Designing a minibinder against a Fur family peroxide stress regulator

The target was the Fur family transcriptional regulator (peroxide stress response regulator) from [Clostridium] aminophilum.

Target sequence, possibly one domain of the protein: MQRLNHSRQREAIMNCLAHRFDHPTADMLYHDIQKIYPKISLGTVYRNLNLLSDMGMIQRFSTGDGNEHYDANTQPHYHFVCRECGAVRDIHVVMRSSIISEVAPYVDGKIDSAATFFYGKCGSCLNSKEIENNQPVSE

Starting binder sequence: NETFAEQFERWFEQARPNQEAIDEELEEEQEEEGYSEEARAARRAERLADFRQVIRQKGQEYVNKARFKGASGEEVEAIRRLLARFLRSLQ

Backbone model:
Amino acid sequence: MQRLNHSRQREAIMNCLAHRFDHPTADMLYHDIQKIYPKISLGTVYRNLNLLSDMGMIQRFSTGDGNEHYDANTQPHYHFVCRECGAVRDIHVVMRSSIISEVAPYVDGKIDSAATFFYGKCGSCLNSKEIENNQPVSE
Amino acid sequence: NETFAEQFERWFEQARPNQEAIDEELEEEQEEEGYSEEARAARRAERLADFRQVIRQKGQEYVNKARFKGASGEEVEAIRRLLARFLRSLQ
């Protein structure tokens, strides 16, 4: 029904999202898009993200941190979520094609997509954690 | 240290639309496309409605975050009161 601004603003949002793999929030995208299009409103960014998600051109998900994250890769794949820093990363493993077929008999319907999340602490958080906790004991 | 309500308020102050920038953007569009003053008013209302939607979404995100971290019901209600205040400020 509605098709407006989609050649410029939507394309810029899609291009920005397609060239990153940190699964940004809308605020993160807005900040970066503003560097290119200073007059773009936050409302426009959210509206286009919602439209792109509804059209199936990107996916939107929550990792339990209270924020929604966006991913230009709509193909089934795995995500790792660091519970310490909140980073969301793709897991670069060939997704087993049989997972959907293994689940399908238990679903009354057609499965169009799947998303799998693994939660833990990323290597950066494991290595950068102060093992000794060098905060002084003070009175 | 900073409550979720205080974080939401700080976000709003940084994200709130610049009304002069919106009007300037619409004036440039109007000159380029030639649309009526009635269409300009409708487009302005649409831009403000878009931002009202964003505030609602963000407010819910802060409520979810607060509940996930075990914040008090009082803090959740403070976030909801801020949401209502911010929405009124854009009318």

All structures and outcomes here were computed predictions, and none was measured in an experiment.

The first variant swapped F to Y at position 12, in the binder's first helix, where F12 had no steady contact with the target. The predicted verdict on binding was neutral, and the starting design remained the incumbent, the best so far and the base for the next swap. Y12 found no partner either, although binder R47 gained a hydrogen bond to target H6. The extra hydroxyl probably sat too far from the target to matter.

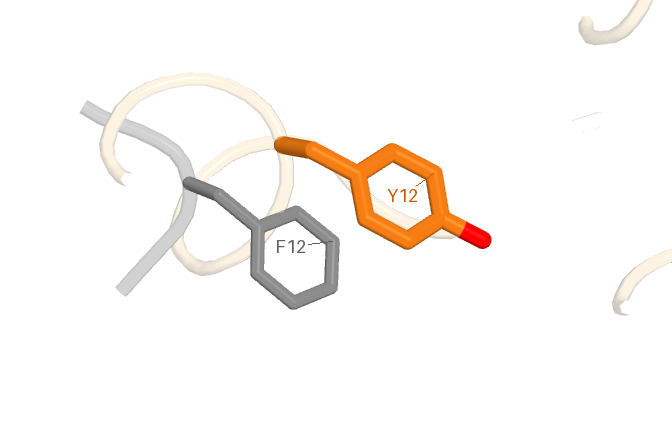
F to Y at position 12, with the old side chain gray and the new one orange; target residues, blue in close-ups, are too distant to appear here. In every panel, a dashed line is a polar contact in that particular model; the description keeps to bonds found in a majority of the models.

Next came E to R at position 28 together with E to D at position 61. E28, in the first helix, had no steady contact, while E61, in the second, rested against target G66. The pair was expected to lower affinity and was dropped. The variant could not be placed reliably on the target, so neither the charge reversal nor the shorter acid could be singled out.

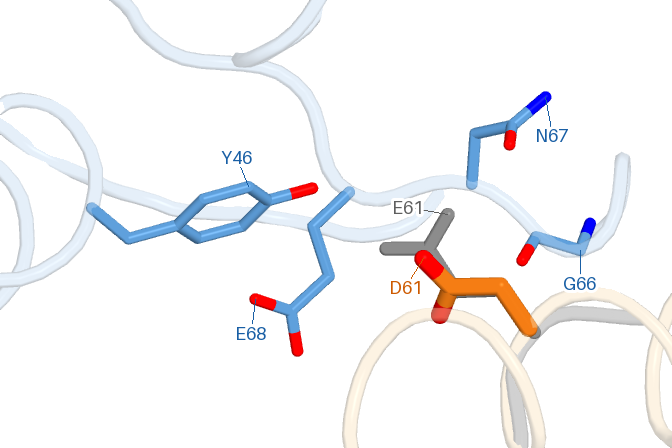
E to D at position 61, with the variant laid onto the earlier pose near target Y46, G66, N67 and E68.

V to I at position 54 enlarged a second-helix residue that lay against target L42 and Y46. This form was modelled to grip about as tightly, and the incumbent kept its valine. I54 touched Y46 but no longer L42. Isoleucine branches next to the backbone just as valine does, which may explain why it was tolerated.

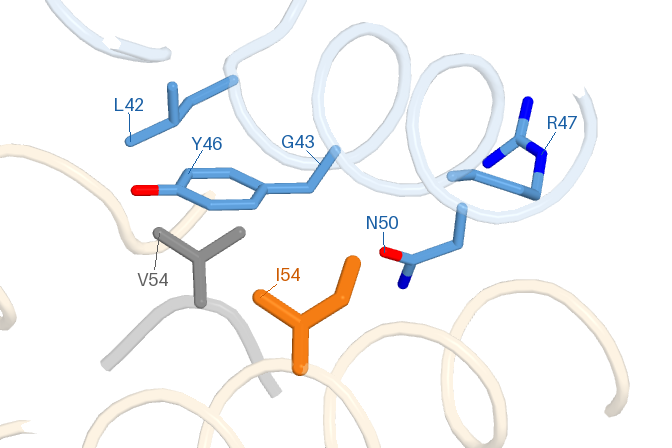
V to I at position 54, among target L42, G43, Y46, R47 and N50.

W to K at position 11 replaced a first-helix tryptophan that hydrogen-bonded to target D27 and leaned on L42. With this swap, predicted binding weakened sharply, and W11 stayed. No dependable pose emerged. Lysine could in principle pair with an aspartate, but it probably could not replace a rigid ring that offered both a hydrogen bond donor and a broad hydrophobic face.

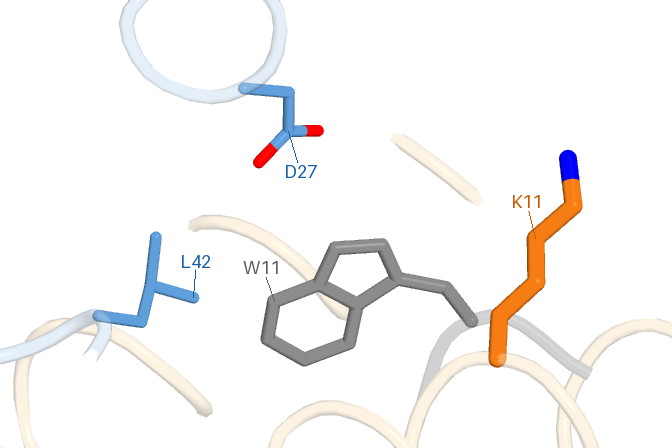
W to K at position 11, beside target D27 and L42.

Another variant combined E to Q at position 25 with V to W at position 54. E25, in the first helix, only grazed target K39, while V54 sat on L42 and Y46. The computed verdict was strongly unfavorable, and neither swap was kept. The binder's placement became uncertain. Crowding by the bulky tryptophan was a plausible cause, though this variant could not separate the two swaps.

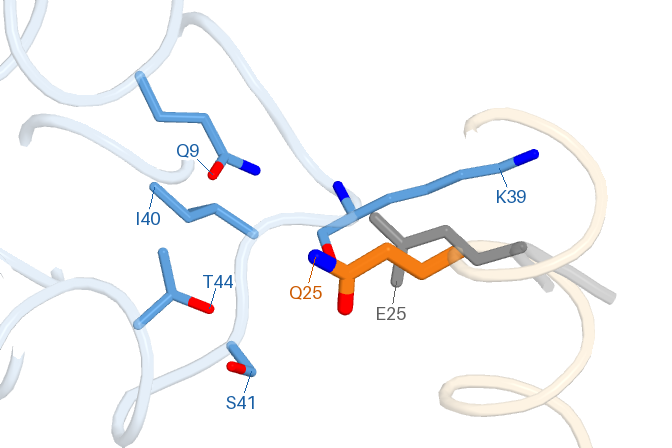
E to Q at position 25, with the variant laid onto the earlier pose near target Q9, K39, I40, S41 and T44.

R to L at position 47 changed a second-helix residue with no steady target contact. The swap was expected to raise affinity, and this variant became the incumbent. L47 merely brushed target T44, but binder N18 now hydrogen-bonded to target Y30 and touched L42, and binder Y35 hydrogen-bonded to target R3. Removing a long, positive side chain may have let the binder settle better against an arginine-bearing surface.

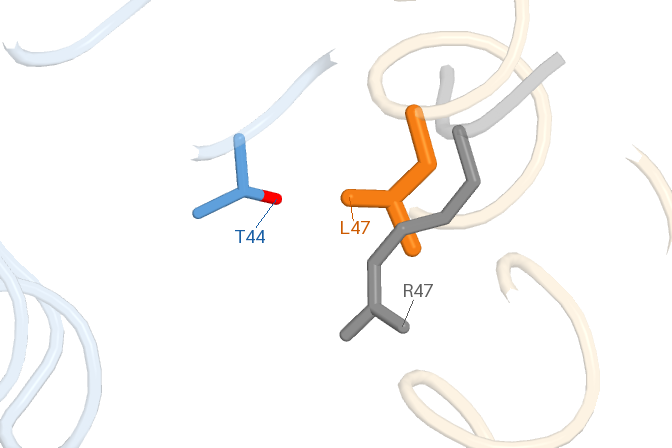
R to L at position 47, next to target T44.

Y to F at position 35 took the hydroxyl off a loop tyrosine that hydrogen-bonded to target R3. This form was predicted to hold on about as firmly, so Y35 remained. F35 had no steady contact. Binder R43 left target R3 and approached the like-charged target R47, while binder E61 gained contact with target E68. The tyrosine's hydrogen bond appeared dispensable.

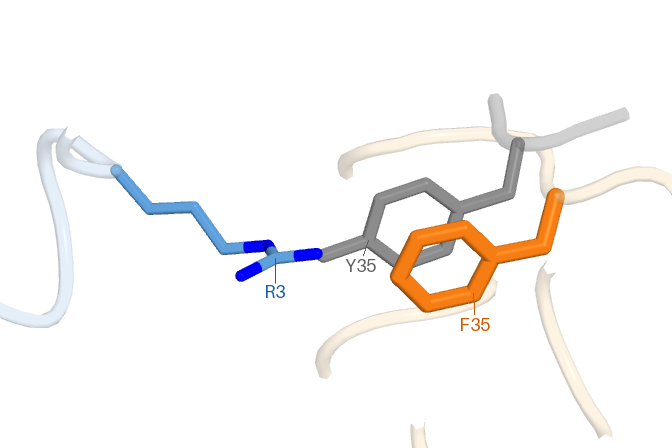
Y to F at position 35, near target R3.

V to L at position 54 again altered the side chain lying on target L42 and Y46. With leucine, modelled binding weakened greatly, and the swap was discarded. L54 touched target G43 and Y46 in a shifted pose. Binder N18 lost target Y30 and L42, and binder E25 traded its hydrogen bond to target S41 for a salt bridge with target R47. Since the equally large isoleucine had been tolerated, the likely problem was shape: leucine branches farther from the backbone.

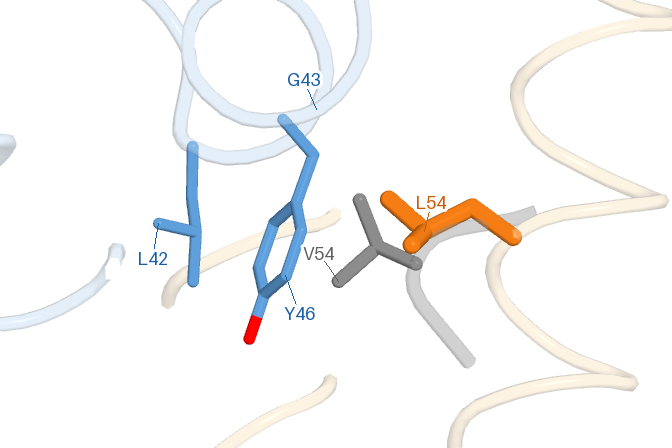
V to L at position 54, with target L42, G43 and Y46.

N to L at position 18 replaced the first-helix amide that hydrogen-bonded to target Y30 and touched L42. The predicted verdict was unfavorable, and the incumbent stood. L18 made no steady contact, the pose moved, and binder D50 came away from target G43. Leucine's side chain cannot form hydrogen bonds, which suggested that the polar link to Y30 helped position the binder.

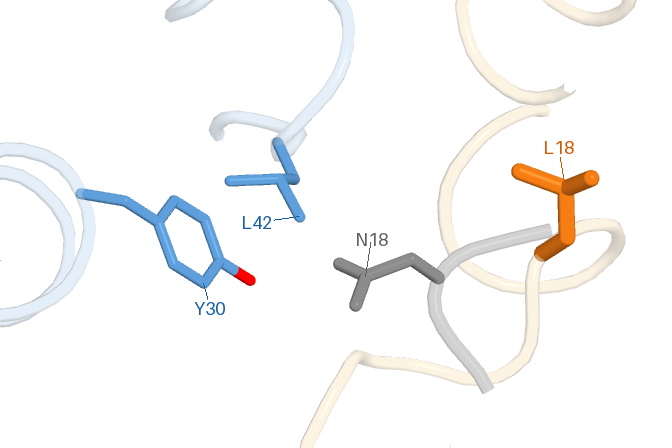
N to L at position 18, beside target Y30 and L42.

N to Q at position 18 lengthened that same partner of target Y30 and L42 by one carbon. It was expected to increase affinity, and Q18 joined L47 in the incumbent. Glutamine kept the old contacts and added a hydrogen bond to the backbone of target L42, probably thanks to its longer reach. Farther off, binder E61 settled against target G66, and binder K65 hydrogen-bonded to the backbone of target D65.

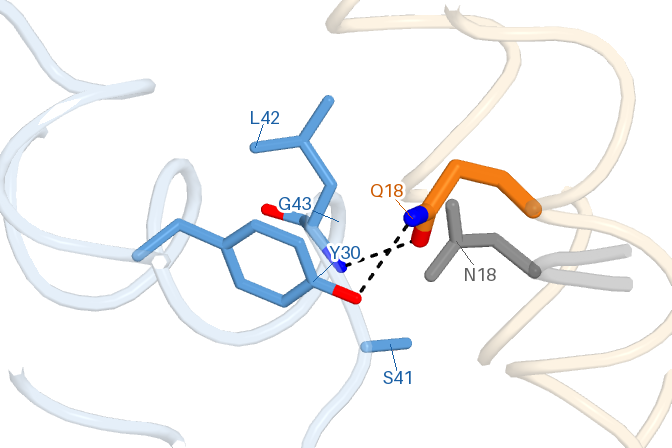
N to Q at position 18, with target Y30, S41, L42 and G43.

Y to E at position 35 put an acid in the loop, where the tyrosine now only skimmed target R3. This form was modelled to grip far less tightly and was set aside. E35 found no steady partner, binder E25 lost target I40, and binder R43 approached target R47. That charge repulsion had also appeared with the tolerated phenylalanine, so it was a poor explanation alone. An aromatic ring may instead have helped to shape the loop.

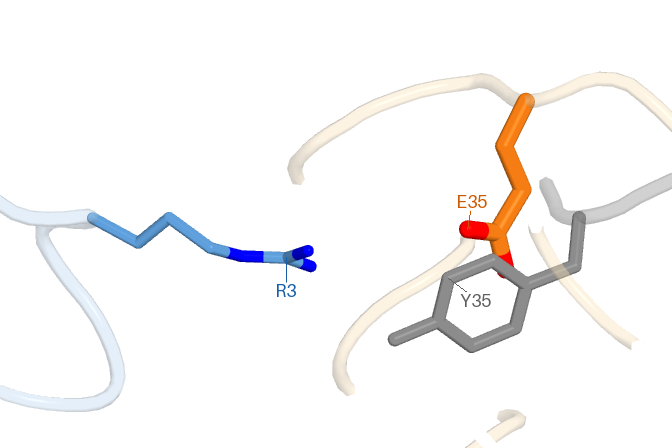
Y to E at position 35, near target R3.

Q to W at position 18 was then paired with E to A at position 28. Q18 hydrogen-bonded to target Y30 and the L42 backbone while also resting on L42, and E28 lay against target K39. With both swaps, predicted binding weakened, and neither was carried forward. W18 still touched L42 but made no hydrogen bonds to the target, and A28 had no steady contact. The lost amide fitted the earlier leucine result, although losing the K39 contact could also have contributed.

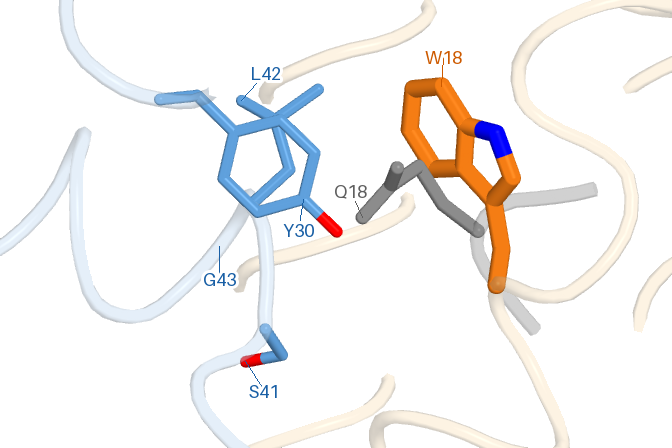
Q to W at position 18, with target Y30, S41, L42 and G43.

E to Q at position 25 was next tried alone. In this incumbent, E25 touched target I40 and hydrogen-bonded to S41, its backbone included, and to T44. The computed verdict was neutral, so the incumbent was unchanged. Q25 kept the hydrogen bonds without touching I40, and binder E61 lost target G66. The site apparently needed a polar group more than a charge. This also cast suspicion on W54 in the earlier pair, though that had been built on a different incumbent.

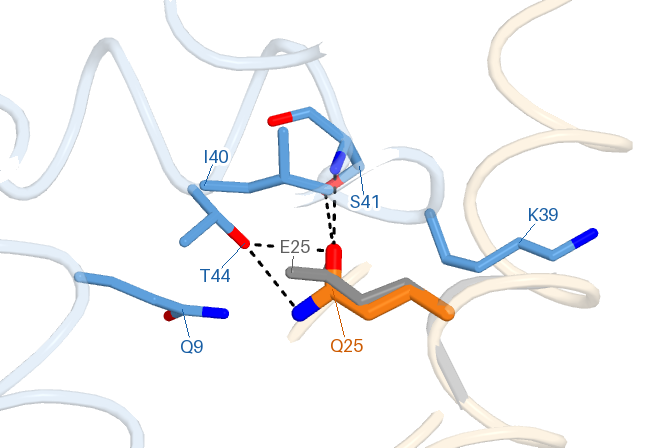
E to Q at position 25, among target Q9, K39, I40, S41 and T44.

K to S at position 65 shortened a second-helix residue that lay along target D65 and G66 and hydrogen-bonded to the D65 backbone. The swap was expected to lower affinity greatly and was not adopted. The binder took a different pose, in which S65 had no steady contact. In this sequence, the lysine may have helped tether the helix to the target loop.

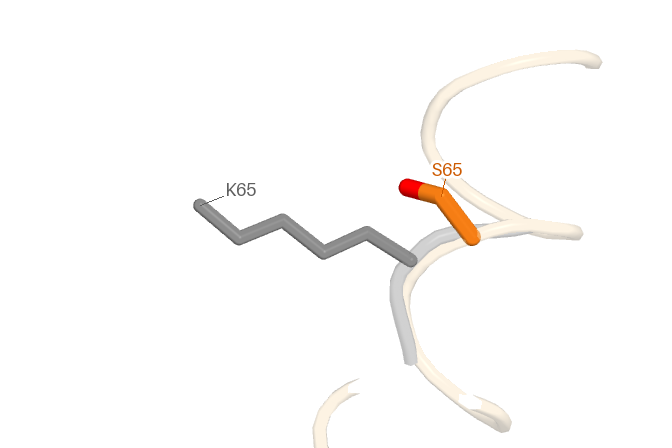
K to S at position 65, with the old binder laid onto the new pose and no target residue near enough to draw.

L to Y at position 26 changed a first-helix residue that had no steady hold on the target. This form was predicted to bind much less tightly, and L26 stayed. Y26 made no steady contact either, yet binder Q18 lost target L42 and binder E25 lost target I40. The larger ring may have disturbed how the helix sat, but the contacts did not show how.

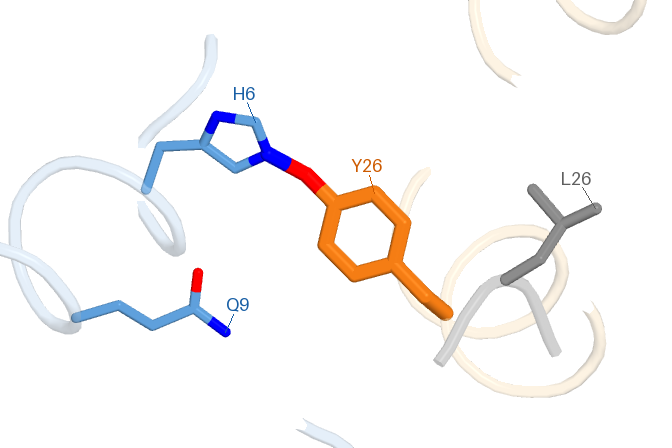
L to Y at position 26, near target H6 and Q9.

E to Q at position 25 and K to S at position 65 then came together. E25 had engaged target I40, S41 and T44, and K65 had engaged target D65 and G66. With the pair, predicted binding improved, and both swaps entered the incumbent. Q25 kept the hydrogen bonds to S41 and T44, while S65 now touched target G64 and hydrogen-bonded to the G66 backbone. Binder Q18, E33 and Q57 gained close contact with target Y30, M1 and E68 respectively, though Q18 lost its bond to the L42 backbone.

On the same incumbent, one swap alone had been neutral and the other strongly harmful, so the gain belonged to the combination. Perhaps removing the charge at position 25 favored a pose in which the short serine could reach the target loop.

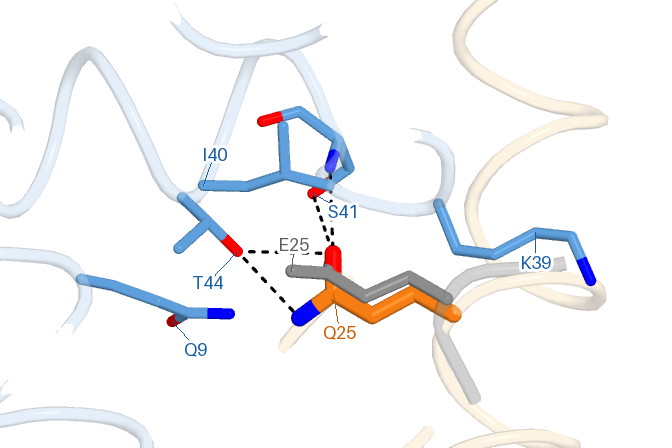
E to Q at position 25 in the paired variant, with target Q9, K39, I40, S41 and T44.

E to D at position 29 shortened a first-helix acid in light contact with target Q2. The predicted verdict was strongly unfavorable, and E29 was retained. D29 had no steady contact, binder E32 lost its hydrogen bond to target N5, and binder E33 let go of target M1 and the Q2 backbone. Aspartate suits helices less well than glutamate and may have unsettled the stretch holding the target's N-terminus.

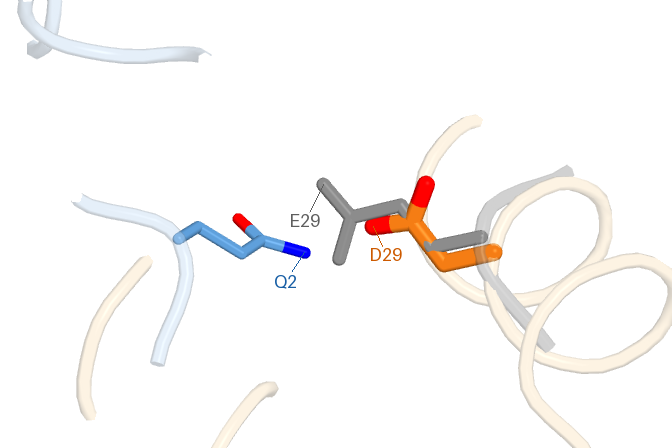
E to D at position 29, with the old binder laid onto the new pose near target Q2.

The best design overall carried N to Q at position 18, E to Q at position 25, R to L at position 47 and K to S at position 65. It was predicted to bind far better than the start, with a confidently modelled interface.

Final binder sequence: NETFAEQFERWFEQARPQQEAIDEQLEEEQEEEGYSEEARAARRAELLADFRQVIRQKGQEYVNSARFKGASGEEVEAIRRLLARFLRSLQ

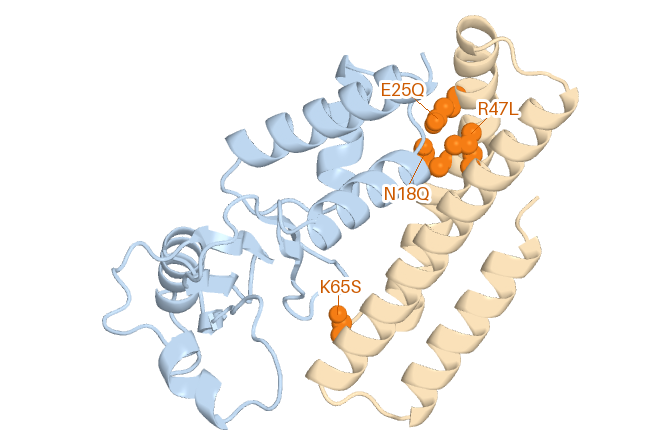
The whole final complex, with the target pale blue, the binder pale orange and the side chains that differ from the start as orange spheres.

The predictions favored a binder that covered target L42 and Y46 with closely fitting side chains and made hydrogen bonds around them. Binder position 54 suited valine or isoleucine, while leucine, and probably tryptophan, fitted poorly. Position 11 favored tryptophan over lysine opposite target D27. Position 18 did best with a glutamine reaching target Y30 and L42, and position 25 accepted an acid or an amide for bonding to target S41 and T44. At binder position 47, leucine was preferred to arginine.

Toward the edges, the favored design held the target's N-terminus with E32, E33, Y35 and R43, and the target loop from S62 to E68 mainly with second-helix residues from Q57 to K69. Serine at position 65 helped only alongside Q25, and lysine was otherwise the better choice. The predictions also argued against tyrosine at position 26, aspartate at position 29 and glutamate in place of the aromatic ring at position 35, even though the residues they replaced had been making little or no contact with the target.